# A helical minibinder on a Selenomonas DUF192 protein

The surface that this binder covers on its target, a DUF192 domain-containing protein from Selenomonas, is largely nonpolar. A helix presents phenylalanine and leucine side chains with arginine alongside, and neighboring loops and strands add further aromatic and aliphatic groups, a cysteine and a histidine. The 82-residue minibinder lays two helices across this surface.

Target sequence: MRLLRTARGDVIRVEVADSFLRRFRGLMLRRALPADGGLLLAPCASIHMCFMRFAIDAVYLDDDCRILKIAPHLLPWLGLSCCRGAWGCLELPAGAAARLGLAVGERLSEDA

Starting binder: MEGLSPEERREFREERRETTLRLFRESLAKSRAAVLARARGMSSPEAGDELVALHEAASAAMLERMKREIDEEDRREEEAEQ

Modelled complex:
Amino acid sequence: MRLLRTARGDVIRVEVADSFLRRFRGLMLRRALPADGGLLLAPCASIHMCFMRFAIDAVYLDDDCRILKIAPHLLPWLGLSCCRGAWGCLELPAGAAARLGLAVGERLSEDA
Amino acid sequence: MEGLSPEERREFREERRETTLRLFRESLAKSRAAVLARARGMSSPEAGDELVALHEAASAAMLERMKREIDEEDRREEEAEQ
């Protein structure tokens, strides 16, 4: 479990997955993500929703945790998104990127 | 896993494998249903057929990937028990 902080001071409780099996257990056995939670899949440059039961926002990051792209509201089962050059993807509950005010170019920091 | 015999640990991992694969196959079936519905709504039958074929291939590949990762997890746990 890691904590990421937005420029406005909001905290996201992040689980990290480095394999497809871990992503599957982290997301696909759940009915939702916690409202203040997320799953960081790294390395990752694309998201496949064909096995997802709920919608998410996909926030792509470079290796400095700078937001490269936000793909909001990826639909369950059908959603597909990619971001060339991304180091990883932070998966949030659908609507959370807007609620947190996330923007391309913003750098997330890890809470020490 | 604490207090389990070697045979009980093997049975637990077998049940975990079966449950994981069952849930994953159920998810694939729901994704397939959504893909088929979208294909029926497309104005090009050829585009619909291509979408279904892509999903079938991706589903098969992902199922095999899931099996490999489960096997790797089990192997790592067995090694850690020695």

All structures and binding outcomes described here are computed predictions, and none is measured. Each mutant is made from the running best, initially the starting binder, and its changes carry forward only if it takes that place. Changes always belong to the binder, and target residues are identified as such.

## Arg16Gln and Leu28Lys

Both changes lie in the first helix, where Arg16 sits near the like charge of target Arg25 and Leu28 has no consistent partner. With these changes, the binder is predicted to grip the target worse. No reliable binding arrangement emerges. Relieving a repulsion ought to be favorable, so the charge introduced at position 28 is the likelier liability, although the two effects cannot be separated.

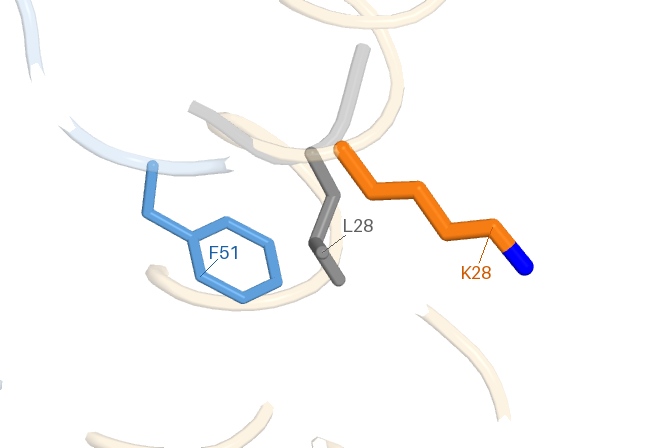
Leu28Lys near target Phe51, with the old side chain in gray, the new one in orange and the target in blue. In every panel, a dashed line is a polar contact in that particular model; only those that persist from model to model count as bonds in the text.

## Phe24Ile and Arg65Phe

The binder's Phe24 rests against target Phe20 and Phe24, while Arg65, in the second helix, also meets target Phe20. The pair of changes seems to hurt predicted binding. The binder cannot be placed with confidence, leaving no contacts to explain the loss. Isoleucine branches close to the backbone and may fit this helical site poorly.

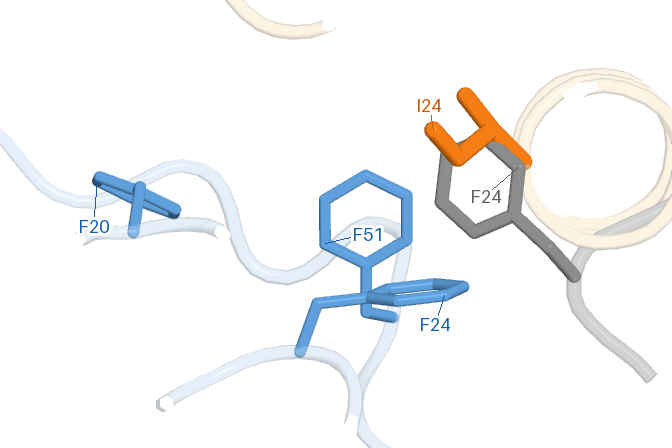
The binder's Phe24Ile with target Phe20, Phe24 and Phe51.

## Phe24Leu and Met62Phe

The binder's Phe24, in contact with target Phe20 and Phe24, now becomes leucine, and Met62, which touches target Phe20 from the second helix, becomes phenylalanine. The computed verdict is that the pair helps binding greatly, and the mutant becomes the running best.

Leu24 keeps contact with target Phe24, while Phe62 reaches target Phe20, His48, Cys50 and Phe51. The binder's Ala58 also settles against target Leu80. A broad ring at position 62 plausibly bridges the target's helix and the adjacent loop, though the smaller residue at 24 may share the credit.

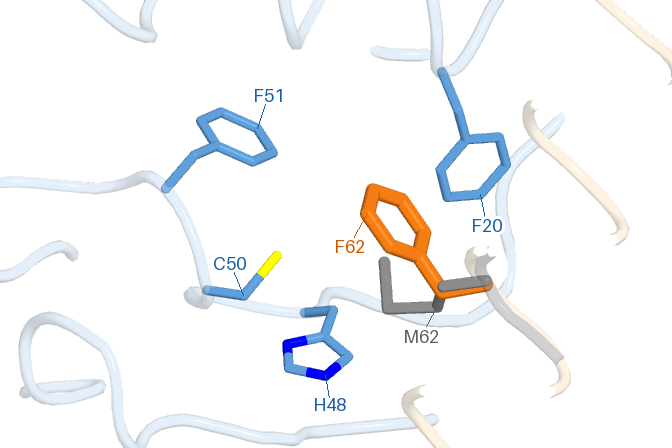
Met62Phe among target Phe20, His48, Cys50 and Phe51, with the old binder laid onto the new pose.

## Arg38Met and Ile70Glu

Arg38 in the first helix only grazes target Leu78, whereas Ile70 in the second lies against target Leu21. Predicted binding after these changes deteriorates sharply, and the binder has no well-defined position. A likely cost is the carboxylate at 70, which would have to shed water to sit beside a leucine.

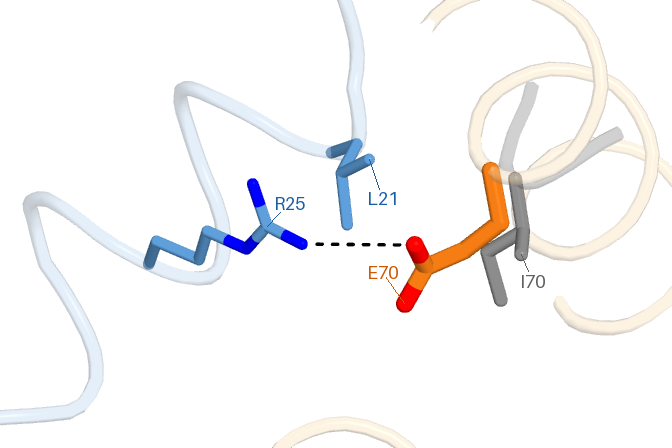
Ile70Glu with target Leu21 and Arg25.

## Ser27Ala and Leu54Ala

Ser27 in the first helix touches target Phe51, and Leu54 in the second covers target Leu80. The modeled complex bearing both alanines is likely looser than with the running best. Ala27 keeps target Phe51 and adds target Cys50, but Ala54 scarcely reaches its partner. Lost nonpolar packing may explain the result, as may the missing serine hydroxyl.

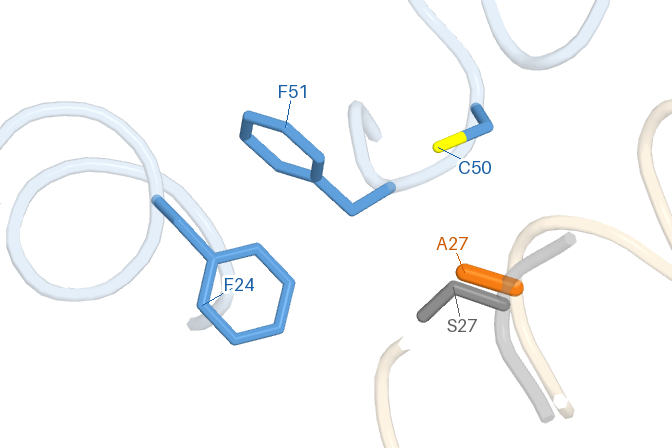
Ser27Ala with target Phe24, Cys50 and Phe51.

## Glu14Arg, Lys30Arg and Ser59Asp

In the first helix, Glu14 makes no lasting contact and Lys30 lies along target Trp77. In the second, Ser59 hydrogen-bonds to target His48. The modeled complex suggests that the three changes tighten binding, and all enter the running best.

Arg14 remains free, Arg30 and Asp59 keep the same partners, and the binder's His55 gains a hydrogen bond to the backbone of target Leu78 and contact with target Leu80. Aspartate may be a stronger acceptor for histidine, and arginine may cover tryptophan better, but neither effect is isolated.

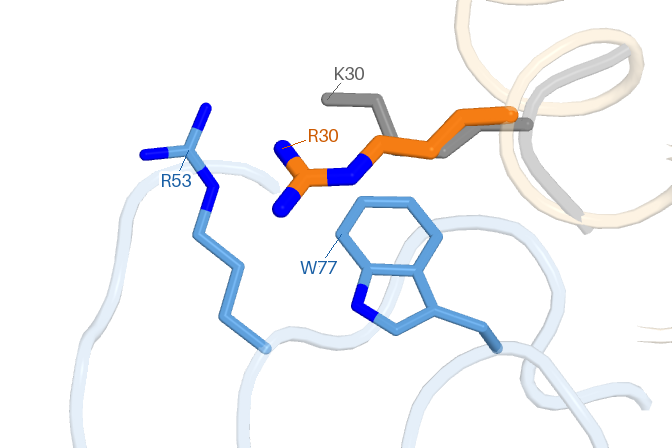
Lys30Arg with target Arg53 and Trp77.

## Asp59Tyr and Glu69Val

Asp59 bonds to target His48. Farther along the second helix, Glu69 touches target Ser19 and Phe20 and hydrogen-bonds to the backbone of target Phe20 and Leu21. With both replaced, the binder is expected to grip the target far worse, and its placement becomes uncertain. Glutamate probably caps exposed amides at the start of the target's helix, which valine cannot do, and tyrosine may be too bulky at 59.

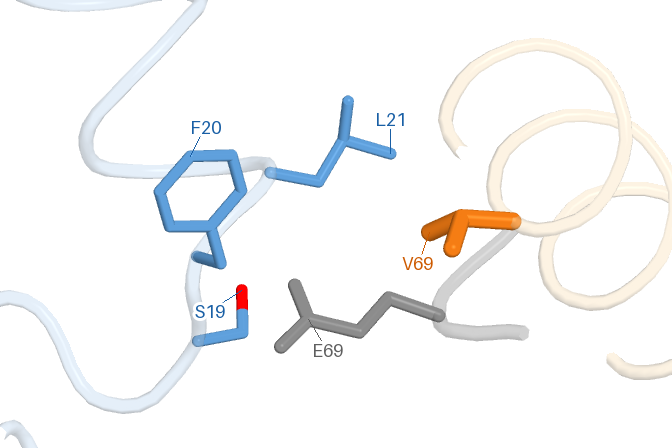
Glu69Val with target Ser19, Phe20 and Leu21.

## Leu24Tyr and Glu73Gln

Leu24 contacts target Phe24, and Glu73, late in the second helix, forms a salt bridge with target Arg25. These changes seem to hurt modeled binding. The binder adopts a different pose, with Tyr24 hydrogen-bonding to target Asp57 and the backbone of target Gly95 and Ala98, and Gln73 touching target Leu100. A hydroxyl in a nonpolar cluster, together with a lost ion pair, may disfavor the original arrangement.

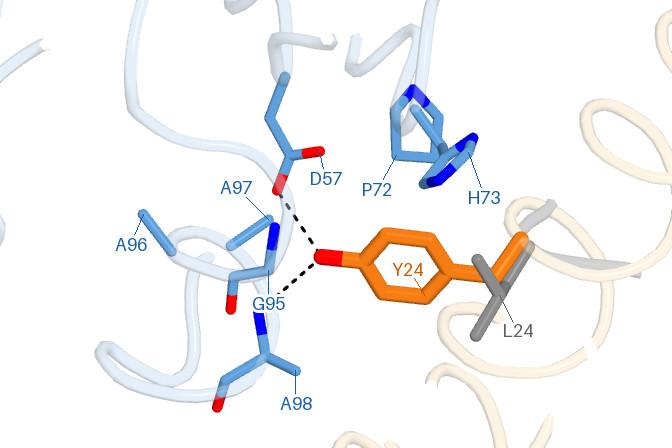
Leu24Tyr with target Asp57, Pro72, His73 and Gly95 through Ala98, with the old binder laid onto the new pose.

## Leu51Trp and Arg65Gln

Both sites are in the second helix, where Leu51 has no regular contact and Arg65 leans on target Phe20. The prediction for this pair is that it helps binding, so the mutant becomes the running best. Trp51 now reaches target Leu78, and Gln65 retains target Phe20. The large indole probably extends the buried surface, although removing a positive charge near an arginine-bearing target helix could also contribute.

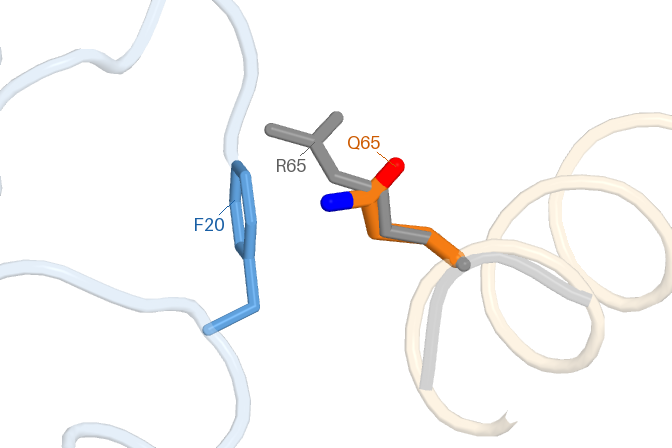
Arg65Gln beside target Phe20.

## Phe62Met and Ile70Leu

Phe62 spans target Phe20, His48, Cys50 and Phe51, and Ile70 meets target Leu21. Computed binding deteriorates after these changes. Leu70 keeps its partner, but Met62 misses target Phe51, and the binder's Gln65 loses target Phe20. This supports the inference that a rigid ring fills the site at 62 better than a flexible chain.

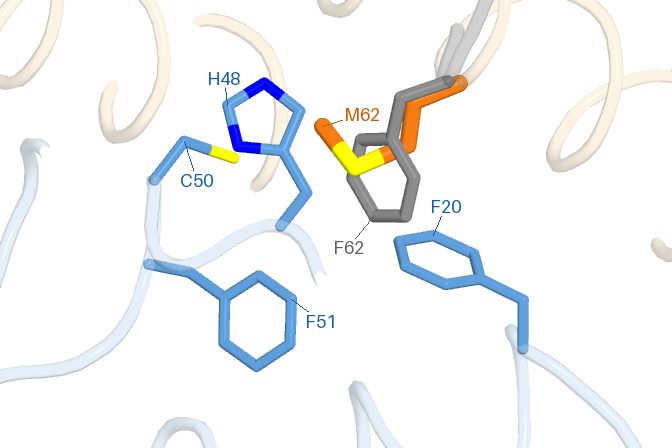
Phe62Met with target Phe20, His48, Cys50 and Phe51.

## Leu54Arg and Glu73Asp

Leu54 covers target Leu80, while Glu73 touches target Leu21 and pairs with target Arg25. The complex bearing these changes is predicted to be much looser than with the running best. Arg54 still contacts target Leu80, but Asp73 gives up both partners for a salt bridge to target Arg22. Charge beside a leucine and the reduced reach of the acid may both be costly.

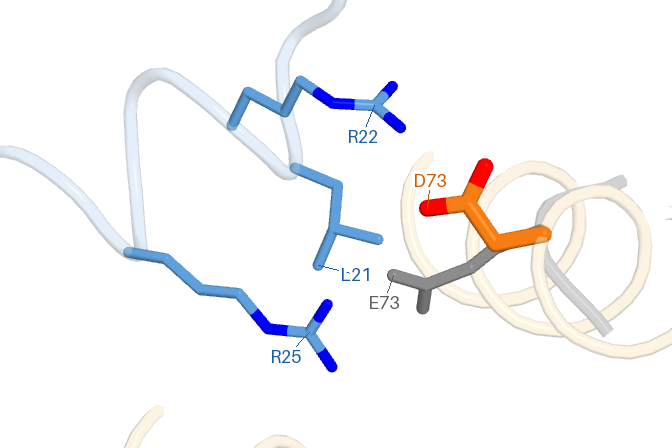
Glu73Asp with target Leu21, Arg22 and Arg25.

## Leu23Glu, Asp59Ser and Phe62Gln

Leu23 in the first helix touches target Met28, Asp59 bonds to target His48, and Phe62 occupies the adjoining aromatic site. The modeled complex suggests that these changes loosen binding.

Ser59 preserves the hydrogen bond and Glu23 touches target Phe24 and Met28, but Gln62 retains only target Phe20. Elsewhere, Leu24 gains target Phe20 and Arg38 gains target Leu78, while Glu69 loses its packing against target Leu21. The new contacts probably fail to make up for the missing ring.

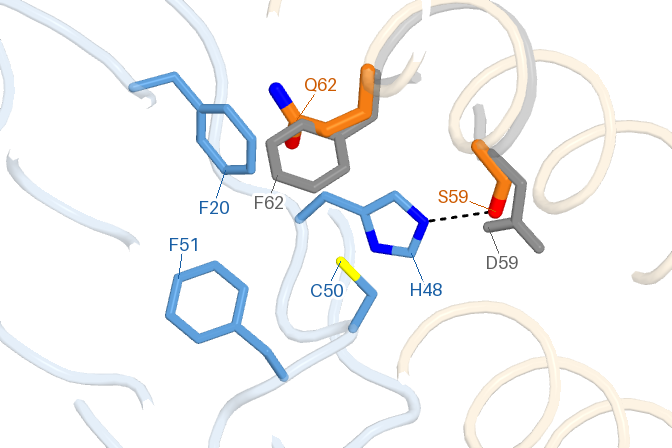
Phe62Gln and Asp59Ser with target Phe20, His48, Cys50 and Phe51.

## Arg16Glu and Glu73Asp

Both residues lie near target Arg25: Arg16 as a like charge, and Glu73 as a salt-bridge partner that also touches target Leu21. With these changes, the binder is predicted to grip the target worse. Glu16 merely brushes the arginine. Asp73 keeps the bridge but loses target Leu21, and Phe62 parts from target Phe20. Glutamate's extra methylene may allow packing and ion pairing at once.

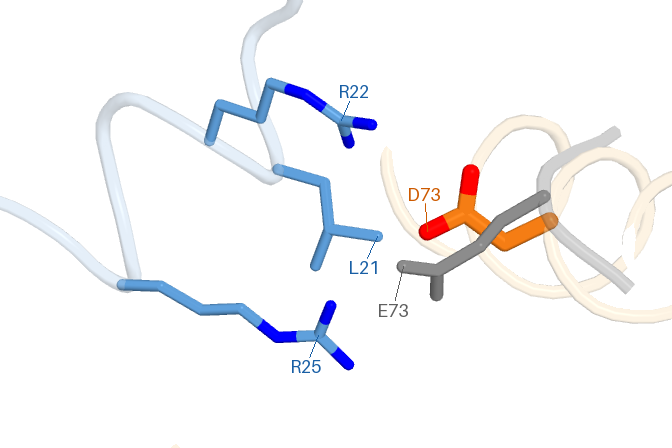
Glu73Asp alongside target Leu21, Arg22 and Arg25.

## Ser27Ala, Leu63Glu and Gln65Arg

Ser27 meets target Phe51, Gln65 meets target Phe20, and Leu63 in the second helix has no stable contact with the target. Together the changes seem to hurt predicted binding. Ala27 adds target Cys50, Arg65 keeps its partner, Glu63 stays clear of the target, and Leu23 gains target Phe24. These contacts do not explain the decline.

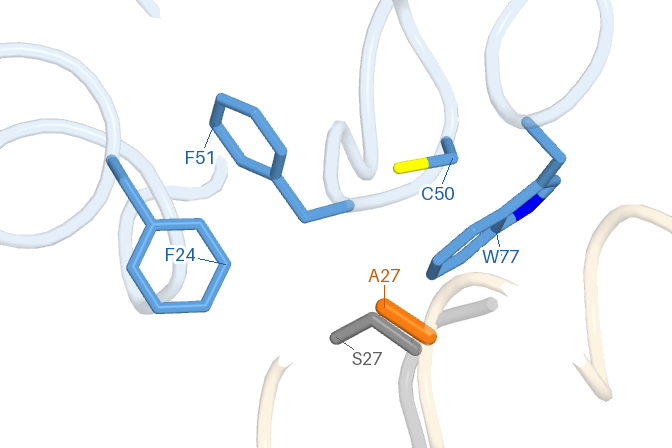
Ser27Ala with target Phe24, Cys50, Phe51 and Trp77.

## Thr20Ile, Leu28Phe and Val35Ala

Along the first helix, Thr20 skims target Leu21, Phe24 and Arg25, Leu28 now touches target Cys50, and Val35 touches target Leu78. The computed assessment is that this set hurts binding badly. No dependable complex results. Larger side chains at 20 and 28 could crowd the interface, while alanine at 35 could leave a gap.

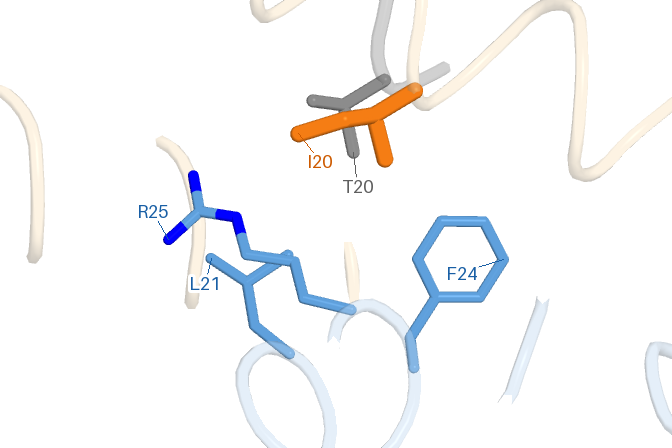
The binder's Thr20Ile with target Leu21, Phe24 and Arg25.

## Arg38Val and His55Phe

Arg38 lies at the fringe of target Leu75 and Leu78, while His55 bonds to the backbone of target Leu78 and touches target Leu80. Predicted binding deteriorates greatly after these changes. Both new side chains contact target Leu78, and Phe55 keeps target Leu80, but the hydrogen bond is gone. Added nonpolar contact may be poor compensation for leaving a backbone group unpaired.

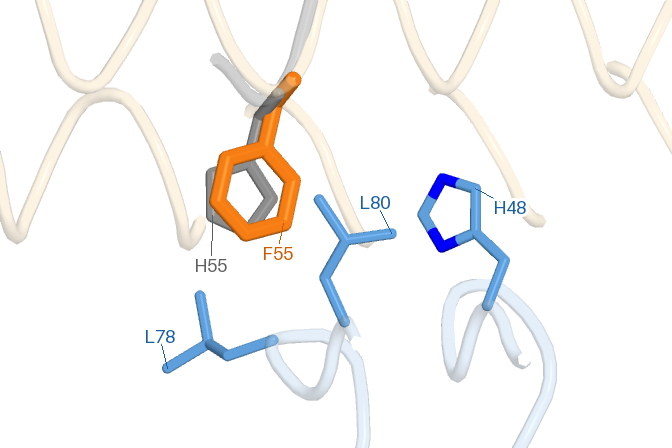
His55Phe with target His48, Leu78 and Leu80.

## Arg30Met, Ala34Leu and Ala58Gln

Arg30 lies on target Trp77, and Ala34 and Ala58, one on each helix, face target Leu78 and Leu80 respectively. The modeled complex is likely far looser than with the running best. The binder finds no convincing position. The alanines probably permit a close approach that longer side chains obstruct, though losing arginine may matter too.

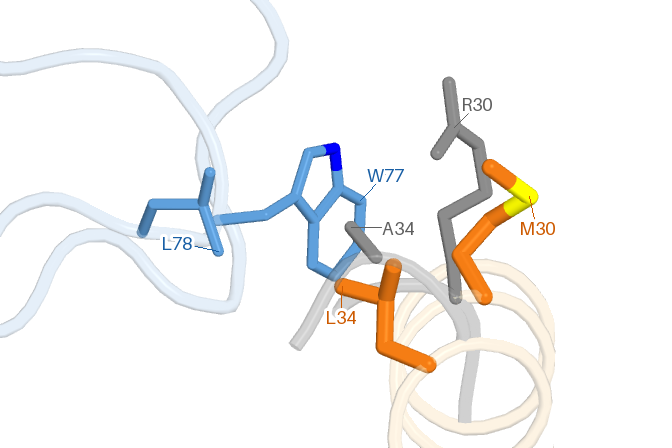
Ala34Leu and Arg30Met with target Trp77 and Leu78.

## Arg16Glu and Leu54Phe

Arg16 sits near target Arg25, and Leu54 rests on target Leu80. The modeled complex suggests that these changes loosen binding severely. Glu16 finds no lasting partner, and Phe54 keeps target Leu80. His55 gains packing against target Leu78, while Glu73 loses target Leu21. The bulkier ring may shift the second helix, but the contacts hardly account for so large a loss.

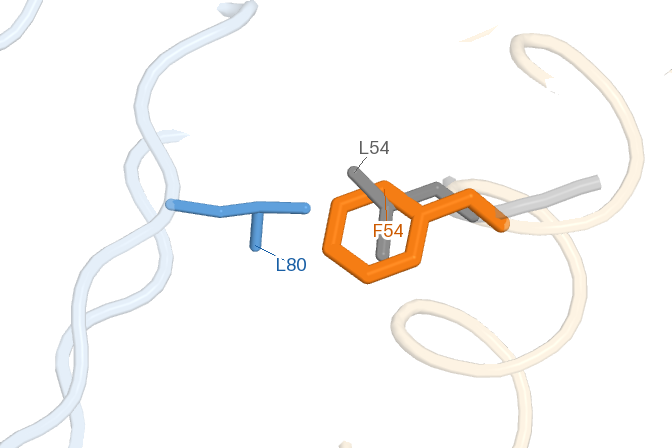
Leu54Phe beside target Leu80.

## Ser27Ala and Glu56Leu

Ser27 touches target Phe51, whereas Glu56 in the second helix has no persistent partner on the target. With these changes, the binder is expected to grip the target far worse. Ala27 again adds target Cys50 and Leu56 makes no lasting contact, so the interface offers no clear reason. Every mutant containing Ser27Ala falls behind, hinting at a role for the hydroxyl, but that change never appears alone.

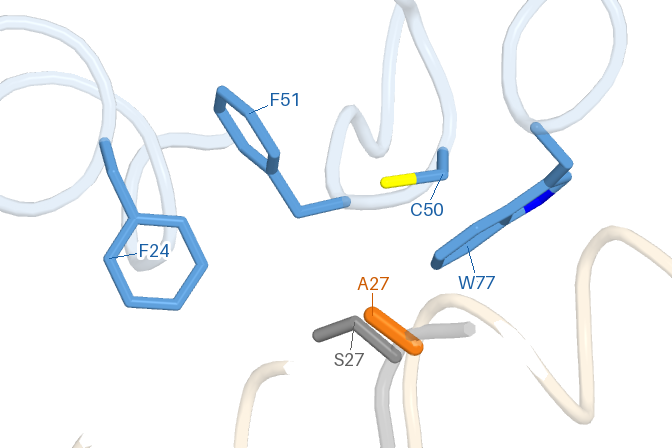
Ser27Ala amid target Phe24, Cys50, Phe51 and Trp77.

## The resulting binder

The best design overall carries Glu14Arg, Phe24Leu, Lys30Arg, Leu51Trp, Ser59Asp, Met62Phe and Arg65Gln. It is predicted to bind far better than the starting binder, and its interface is modeled with confidence.

Final binder: MEGLSPEERREFRRERRETTLRLLRESLARSRAAVLARARGMSSPEAGDEWVALHEAADAAFLEQMKREIDEEDRREEEAEQ

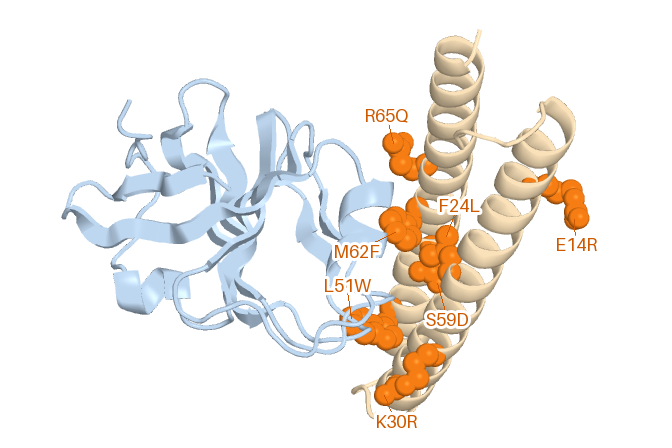
The whole final complex, with the target in pale blue, the binder in pale orange and side chains that differ from the start as orange spheres.

## What the target asks of a binder

The predictions favor a closely fitted nonpolar core, although grouped changes make each single assignment an inference. An aromatic ring at binder position 62 joins target Phe20, His48, Cys50 and Phe51, while Leu24, Met66 and Ile70 cover the target's helix. Over target Leu78 and Leu80, the favored set is tryptophan at 51, medium aliphatic side chains at 35 and 54, and alanines at 34 and 58. Arginine at 30 lies on target Trp77, and serine at 27 on target Phe51.

Around this core, the predictions favor polar groups with specific partners. The binder's Ser31, His55 and Glu69 hydrogen-bond to the target's backbone, Asp59 bonds to target His48, and Glu73 is long enough to engage both Leu21 and Arg25 of the target.

They disfavor charge at binder positions 28, 54 and 70, bulk in place of the interface alanines, a shorter or neutral residue at 73, loss of the ring at 62, and trading the backbone hydrogen bonds at 55 and 69 for nonpolar side chains.